The starting design is a helical minibinder of 92 residues, set against a largely helical surface of a predicted transcriptional regulator from Paenibacillus.

Target sequence: MGMTVIKTMGELIQDTRRALDITLTQLSEMSGIPKGTISKIEKGDVKRPEFETIRPLAMVLKIPLETLIDYYIETGLLINQQNTI

Starting binder sequence: SSSFRKLARGVAELIIELAEKRGEDLDDDIEELFSEKSFAGYLLLAMMGRVEKIKDPELKREHSEILREALNDEEAMRELLEEAARIIEEER

Co-folded model of the target and the binder:
Amino acid sequence: MGMTVIKTMGELIQDTRRALDITLTQLSEMSGIPKGTISKIEKGDVKRPEFETIRPLAMVLKIPLETLIDYYIETGLLINQQNTI
Amino acid sequence: SSSFRKLARGVAELIIELAEKRGEDLDDDIEELFSEKSFAGYLLLAMMGRVEKIKDPELKREHSEILREALNDEEAMRELLEEAARIIEEER
């Protein structure tokens, strides 16, 4: 729970997919998520990715589901508020 | 039931911990964020990790069943989170 994350959620997904030697097309087929959507998530174009989109991707990639909240917070919420003293 | 309220209390504690980690009150941005379906889903997945650590196998199974239902049914998810919110309000 208190894990400090270094990667965005998109980077985690992309790095994990590439480590498993899975193409975007293969991940799309296995997860049921459109390839274009996966590409946008991996590039960081989706700031608050929907749980229902990320869950099947993480299941295919065997990313521990309980860690996703840390990546979600870091990617979207906490970074936007870092400009405050 | 007793298991439902116990699980909801665990969810409430997790929400408070997340707010404290961010140095925020629970009233504004955190409540709005917790009302989002996507964040709610991620929150309950984190709660799953806590439930897996329960030593009493009967309690673990009961909590796991409620949590699994909440993750797969919007109405069940909302009911659990609303109970957690009520618990937070009671502790105010």

Binder helix 3 supplies most of the interface. Its Tyr42 lies among target Met9, Phe51, Ile54, Leu68, Ile69 and Tyr72, with Phe39, Leu43 and Leu45 packing nearby. Binder Leu71, on helix 4, meets target Phe51, and Glu36 adds polar contacts from a binder loop. All structures and effects described here are computed from models of the binding interface, and none is measured. Changes always refer to the binder.

Glu36Ile + Arg50Asn is predicted to be strongly deleterious relative to the start. Binder Glu36 forms a salt bridge with target Arg48 and a hydrogen bond with target Tyr72, whereas Arg50, on helix 3, only grazes target Met1. The variant cannot be placed reliably on the target. Isoleucine's inability to make either polar bond is a plausible cause, though the changes are not separated.

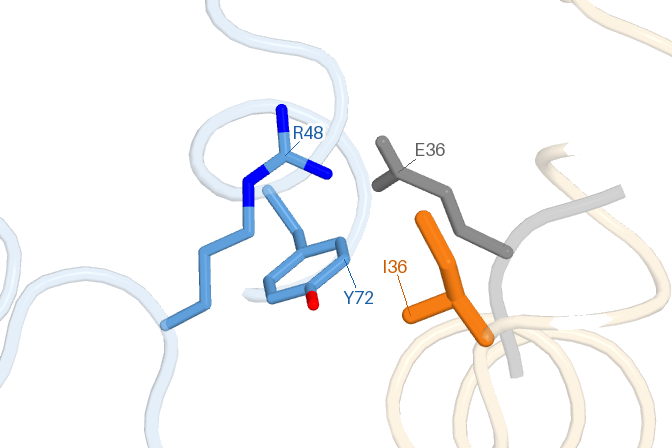
Glu36Ile near target Arg48 and Tyr72, with the old side chain gray, the new one orange and target residues blue. The close-ups each come from a single predicted structure, whose polar contacts are dashed; the text follows the consensus of the predictions, so the two can differ.

Arg22Asn + Ser38Asp is a poorer predicted binder than the start. Arg22, on binder helix 1, brushes target Leu77, and Ser38, on helix 3, lightly touches target Pro49, Glu50, Phe51 and Tyr72. These faint contacts do not readily explain the variant's uncertain placement, although aspartate might be repelled by target Glu50.

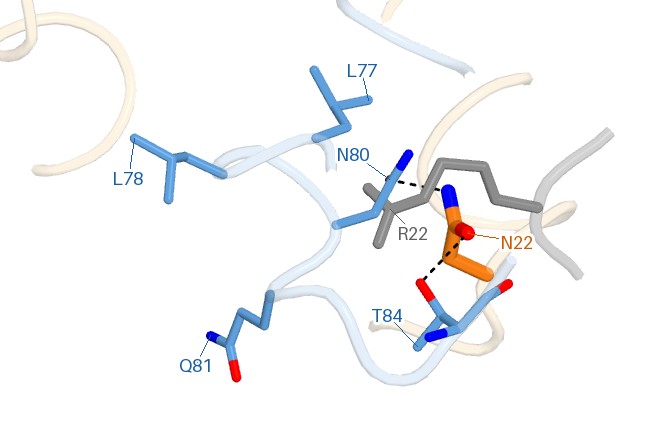
Arg22Asn with target Leu77, Leu78, Asn80, Gln81 and Thr84.

With Leu45Tyr, predicted affinity decreases sharply from the start. The leucine rests against target Phe51 and Leu65, and its replacement leaves no dependable binding mode. A larger, rigid ring with a polar tip probably fits this hydrophobic spot poorly.

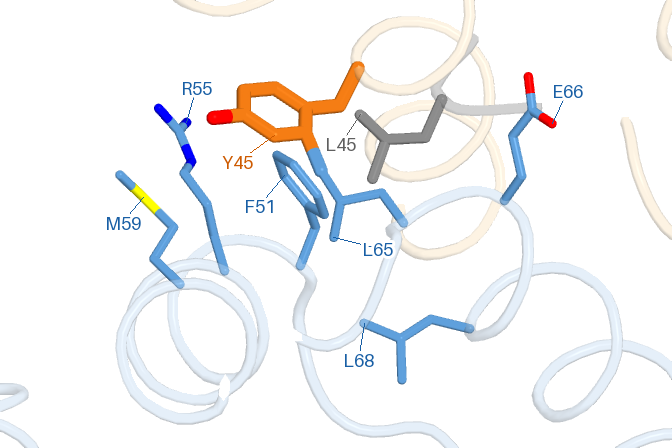
Leu45Tyr among target Phe51, Arg55, Leu65 and their neighbors.

Arg22His + Glu36Asp is predicted to strengthen binding greatly and replaces the start as the running best. Where arginine hardly reached the target, His22 hydrogen-bonds to target Asp70 and Glu74 and packs against both and Ile73. The shorter Asp36 keeps the bonds to target Arg48 and Tyr72. Binder Leu18 now meets target Ile73, Lys21 pairs with target Asp70 and Glu24 contacts target Leu77, while Leu43 eases away from target Ile69. Closer engagement of helix 1, aided by a compact ring that can donate hydrogen bonds, may explain the gain, but neither change is tested alone.

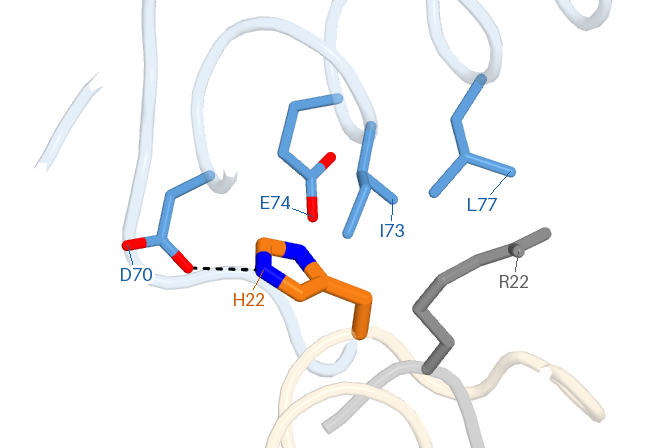
Arg22His beside target Asp70, Ile73, Glu74 and Leu77, with the old binder superposed on the new pose.

Phe39Ile + Leu45Val is expected to be a much weaker binder than the running best. Binder Phe39 spans target Ile69, Tyr72 and Ile73, and Leu45 covers target Phe51 and Leu65. No convincing complex emerges, perhaps because the smaller, β-branched replacements reach less far and suit a helix less well.

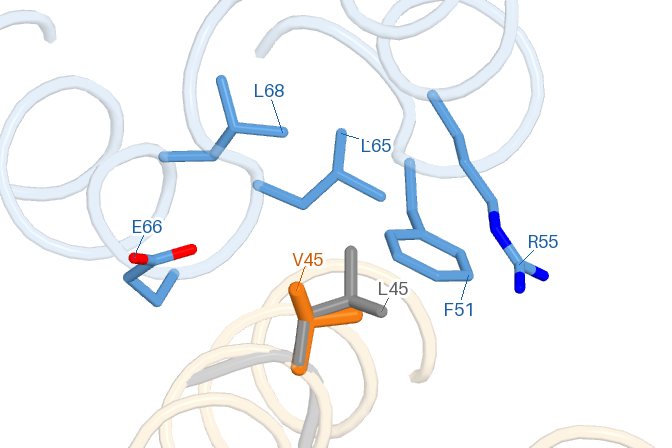
Leu45Val overlaid on the earlier pose, near target Phe51, Arg55 and Leu65.

Phe39Ile alone is predicted to weaken binding greatly. Even with Leu45 intact, the binder's position is unresolved, so this change suffices for a large loss. Hydrophobicity alone seems inadequate against target Ile69, Tyr72 and Ile73, where phenylalanine offers a broad, flat face.

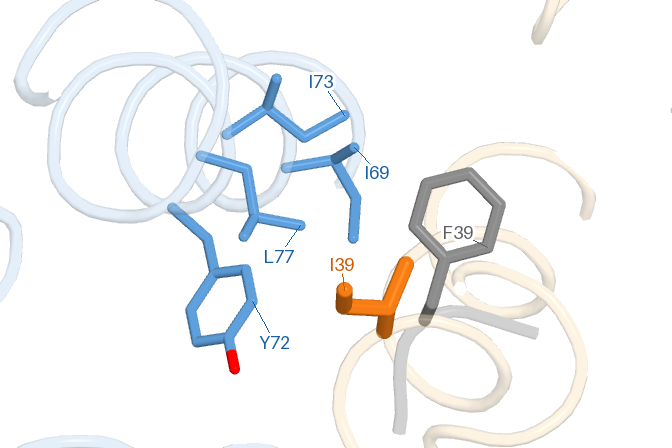
Phe39Ile facing target Ile69, Tyr72, Ile73 and Leu77.

Tyr42Arg + Leu71Ile is a far poorer predicted binder. In the running best, Tyr42 fills the central hydrophobic patch and hydrogen-bonds to the backbone of target Pro49, Glu50 and Phe51, while Leu71 leans on target Phe51. The variant has no trustworthy docked arrangement. Burying arginine's charge is the likelier cost, although the reshaped side chain at 71 may contribute.

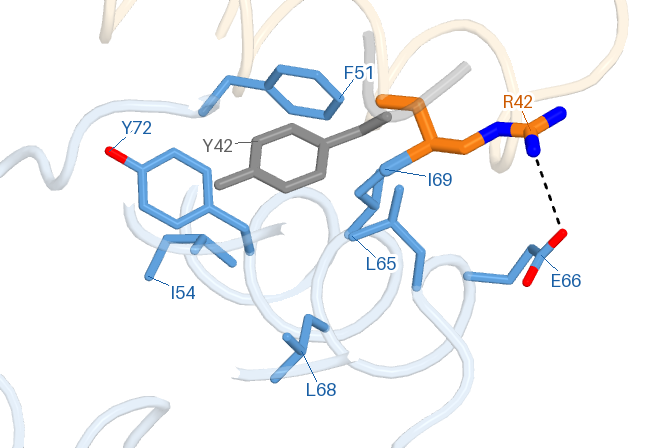
Tyr42Arg amid target residues including Phe51, Ile54, Leu68, Ile69 and Tyr72.

For Leu18Pro + Leu43Glu, predicted affinity decreases steeply. Binder Leu18 lies against target Ile69 and Ile73, and Leu43 just reaches that same Ile69. Proline could disrupt helix 1, and glutamate would bring charge near a nonpolar surface. Either might account for the poorly defined complex.

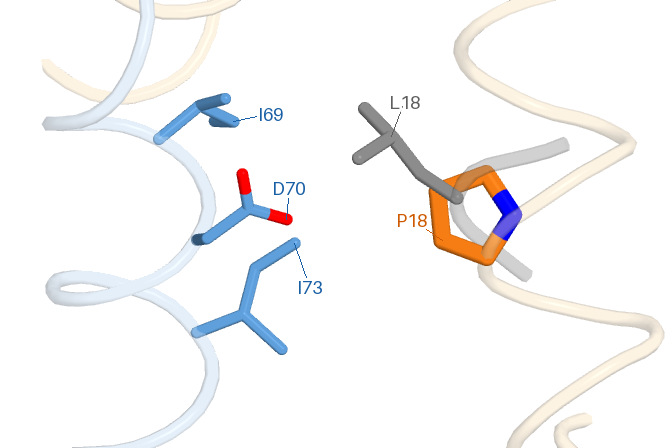
Leu18Pro superposed on the earlier pose, with target Ile69, Asp70 and Ile73.

Leu18Gln + Asp36Thr is predicted to be highly deleterious. Glutamine puts a polar amide where leucine covered target Ile69 and Ile73, and threonine lacks the charge that paired with target Arg48. Both are plausible liabilities, but the model is too uncertain to show new contacts.

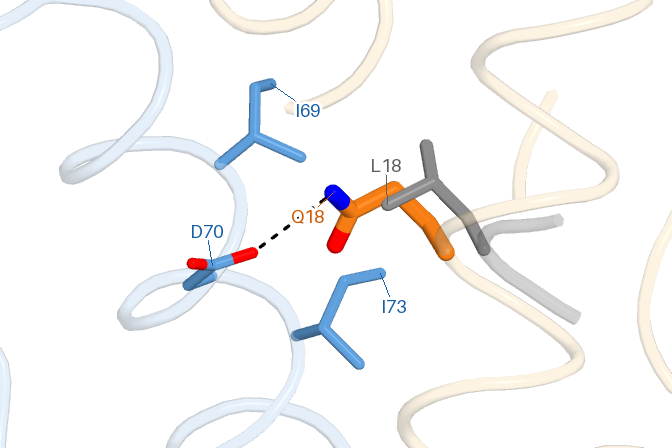
Leu18Gln opposite target Ile69, Asp70 and Ile73.

Gly41Trp + Tyr42Arg is expected to be a far weaker binder. Gly41, on binder helix 3, sits at the edge of contact with target Phe51 and may leave little room for tryptophan. Arginine again removes the central ring, and again no credible placement results.

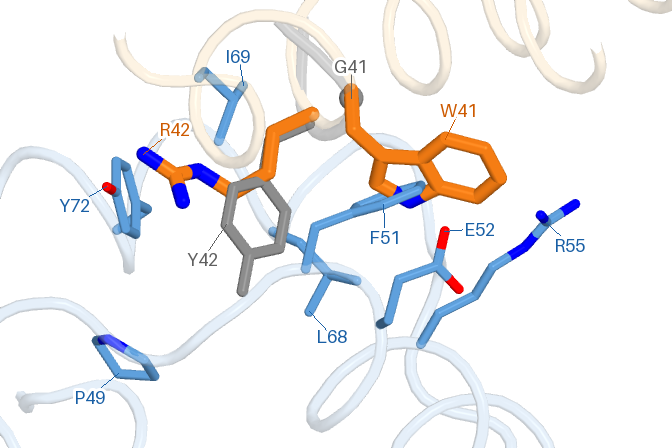
Gly41Trp + Tyr42Arg laid onto the earlier pose, near target Pro49, Phe51, Glu52, Arg55 and Tyr72.

Leu18Ile + Leu71Phe is predicted to weaken binding substantially. Ile18 keeps target Ile69 but loses Ile73, while Phe71 contacts target Phe51 as leucine did. Binder Glu24 also parts from target Leu77, Phe39 parts from target Tyr72, and Tyr42 loses its hydrogen bond to the target Glu50 backbone. These modest changes of shape appear to unsettle packing across the interface.

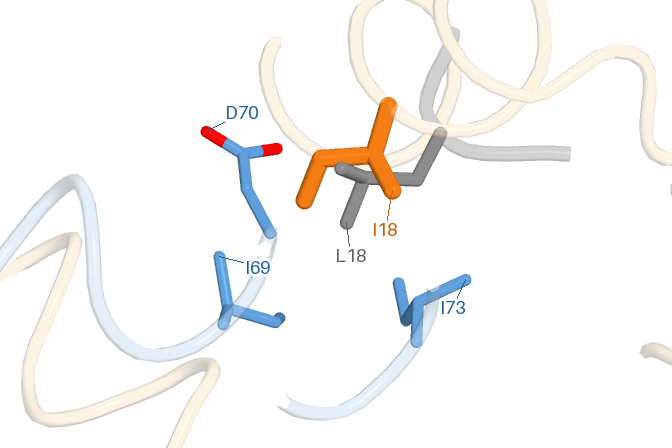
Leu18Ile alongside target Ile69, Asp70 and Ile73.

With Ser38Asn + Arg68Glu, predicted affinity increases, and both changes are carried forward. Ser38 already hydrogen-bonds to the target Phe51 backbone; Asn38 keeps that bond and adds others to the target's Pro49 backbone and Tyr72. On helix 4, Arg68 has no consistent partner, whereas Glu68 forms a salt bridge with target Arg55. Binder Leu43 regains target Ile69, although Ala46 loses it, Leu45 loses target Leu65, and Tyr42 gives up its bond to target Glu50. The versatile amide and the complementary charge may both help.

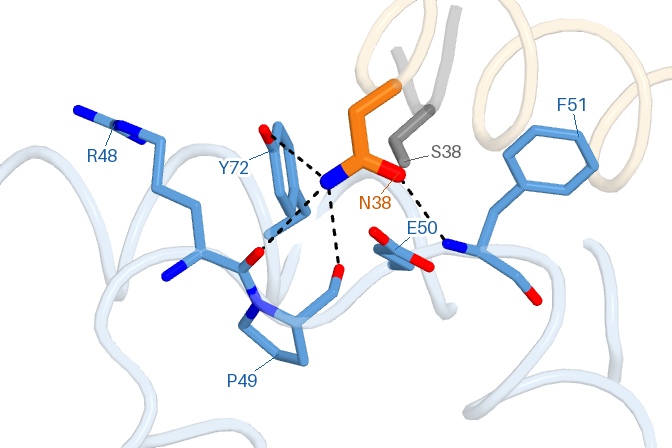
Ser38Asn with target Arg48, Pro49, Glu50, Phe51 and Tyr72.

Gly41Leu + Tyr42Leu is a much poorer predicted binder than the new running best. Leucine at 42 is hydrophobic but lacks tyrosine's reach and the hydroxyl that can bond to the target Pro49 backbone. Added bulk at 41 may also crowd target Phe51. The binding geometry is left undetermined.

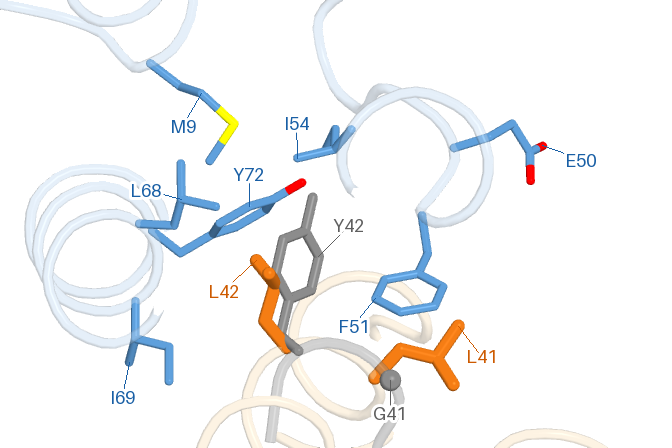
Gly41Leu + Tyr42Leu among target Met9, Phe51, Ile54, Tyr72 and nearby residues.

Tyr42His + Leu45Pro is predicted to be severely deleterious. Histidine offers the hydrophobic patch a smaller, more polar ring, and proline replaces a leucine lying against target Phe51 and Arg55. The binder finds no well-supported position, possibly through lost packing, distortion of helix 3, or both.

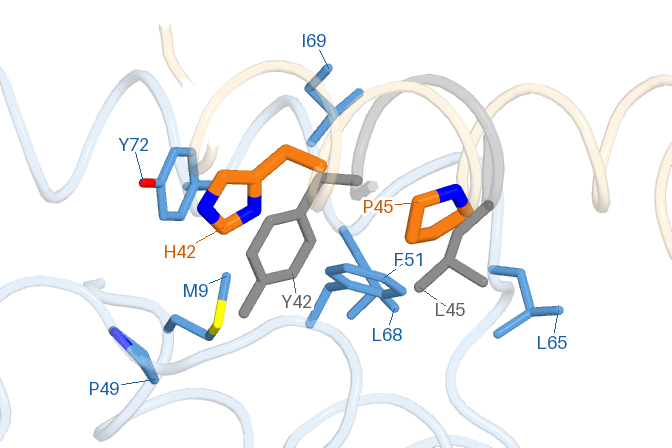
Tyr42His + Leu45Pro overlaid on the earlier pose, near target Met9, Pro49, Phe51, Leu65 and Tyr72.

Asp29Phe is predicted to be beneficial and joins the running best. Asp29, on binder helix 2, makes no lasting target contact, but Phe29 reaches target Ile73. Binder Met48 gains target Leu65 and Met77 gains target Phe51, while packing lapses between Leu18 and target Ile73 and between Asn38 and target Tyr72. The ring probably helps by extending hydrophobic coverage.

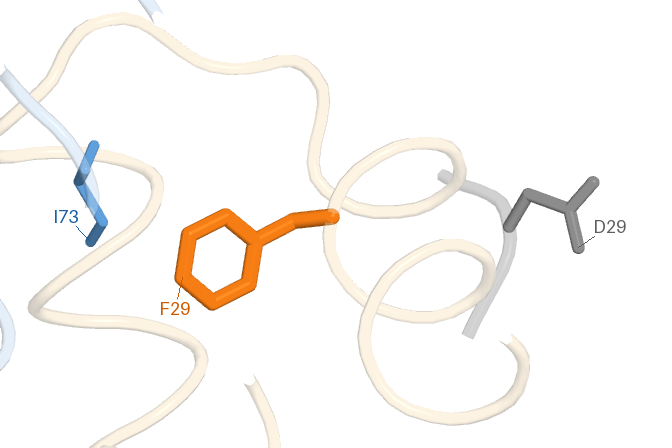
Asp29Phe beside target Ile73, with the old binder superposed on the new pose.

Phe39Leu + Leu45Ala is expected to be a weaker binder than this running best. Leu39 retains target Ile69 and Tyr72 but not Ile73, and Ala45 touches target Phe51 where leucine met target Arg55. Binder Asn38 loses hydrogen bonds to the backbone of target Arg48 and Pro49, and Met48 leaves target Leu65. New packing by Asp36 and Asn38 against target Tyr72 apparently does not compensate.

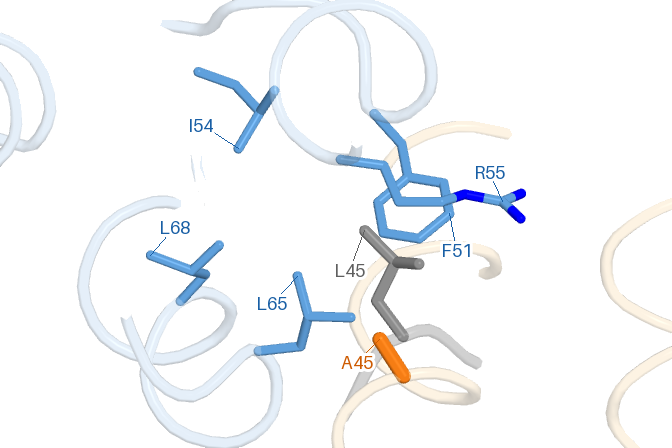
Leu45Ala with target Phe51, Ile54, Arg55, Leu65 and Leu68.

Gly41Pro is predicted to weaken binding greatly. Proline presses against target Phe51, which glycine only skimmed. Binder Met48 and Met77 lose target Leu65 and Phe51, respectively, while Leu18 regains target Ile73 and Asn38 regains target Tyr72. This exchange hardly explains so large a decrease; proline may also strain helix 3.

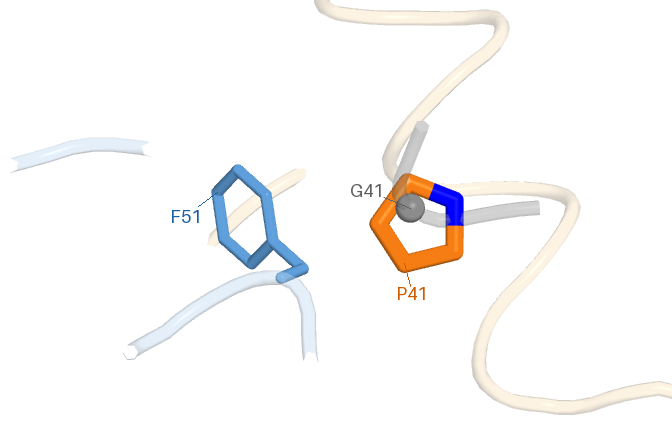
Gly41Pro next to target Phe51.

The best design overall carries Arg22His + Asp29Phe + Glu36Asp + Ser38Asn + Arg68Glu. It is a far better predicted binder than the start, and its interface is modelled with confidence.

Final binder sequence: SSSFRKLARGVAELIIELAEKHGEDLDDFIEELFSDKNFAGYLLLAMMGRVEKIKDPELKREHSEILEEALNDEEAMRELLEEAARIIEEER

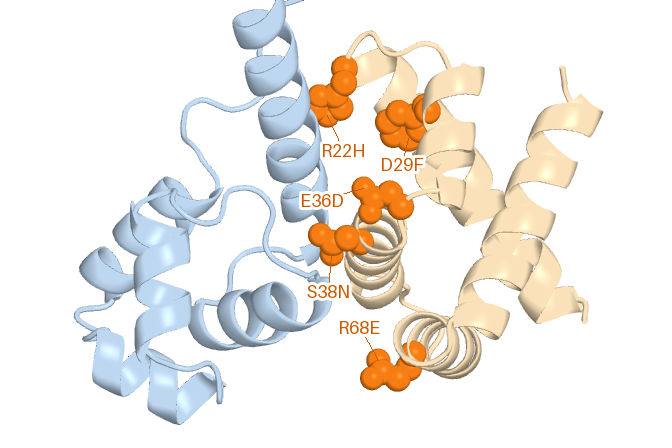
The whole final complex, with the target pale blue, the binder pale orange and side chains that differ from the start as orange spheres.

The predictions favor an aromatic center on binder helix 3: Tyr42 to fill the patch around target Phe51 and bond to the target Pro49 backbone, and Phe39 to span target Ile69, Tyr72 and Ile73. Around it they favor hydrophobic side chains, with leucine retained at 18, 43, 45 and 71 and phenylalanine at 29.

At the rim, the favored binder matches the target's polar groups. His22 and Lys21 face the acidic patch of target Asp70 and Glu74, Asn38 bonds to the target's loop backbone, and Asp36 bonds to target Tyr72, though its salt bridge is absent from the final model. Glu68 pairs with target Arg55, and Arg50 and Lys53 pair with target Glu66. These polar preferences rest on paired changes or on contacts alone.

Single changes argue against isoleucine at 39, proline at 41 and tyrosine at 45. With less certain attribution, the predictions also disfavor replacing Tyr42, adding bulk at 41, removing the acid at 36, and placing proline elsewhere in the contacting helices.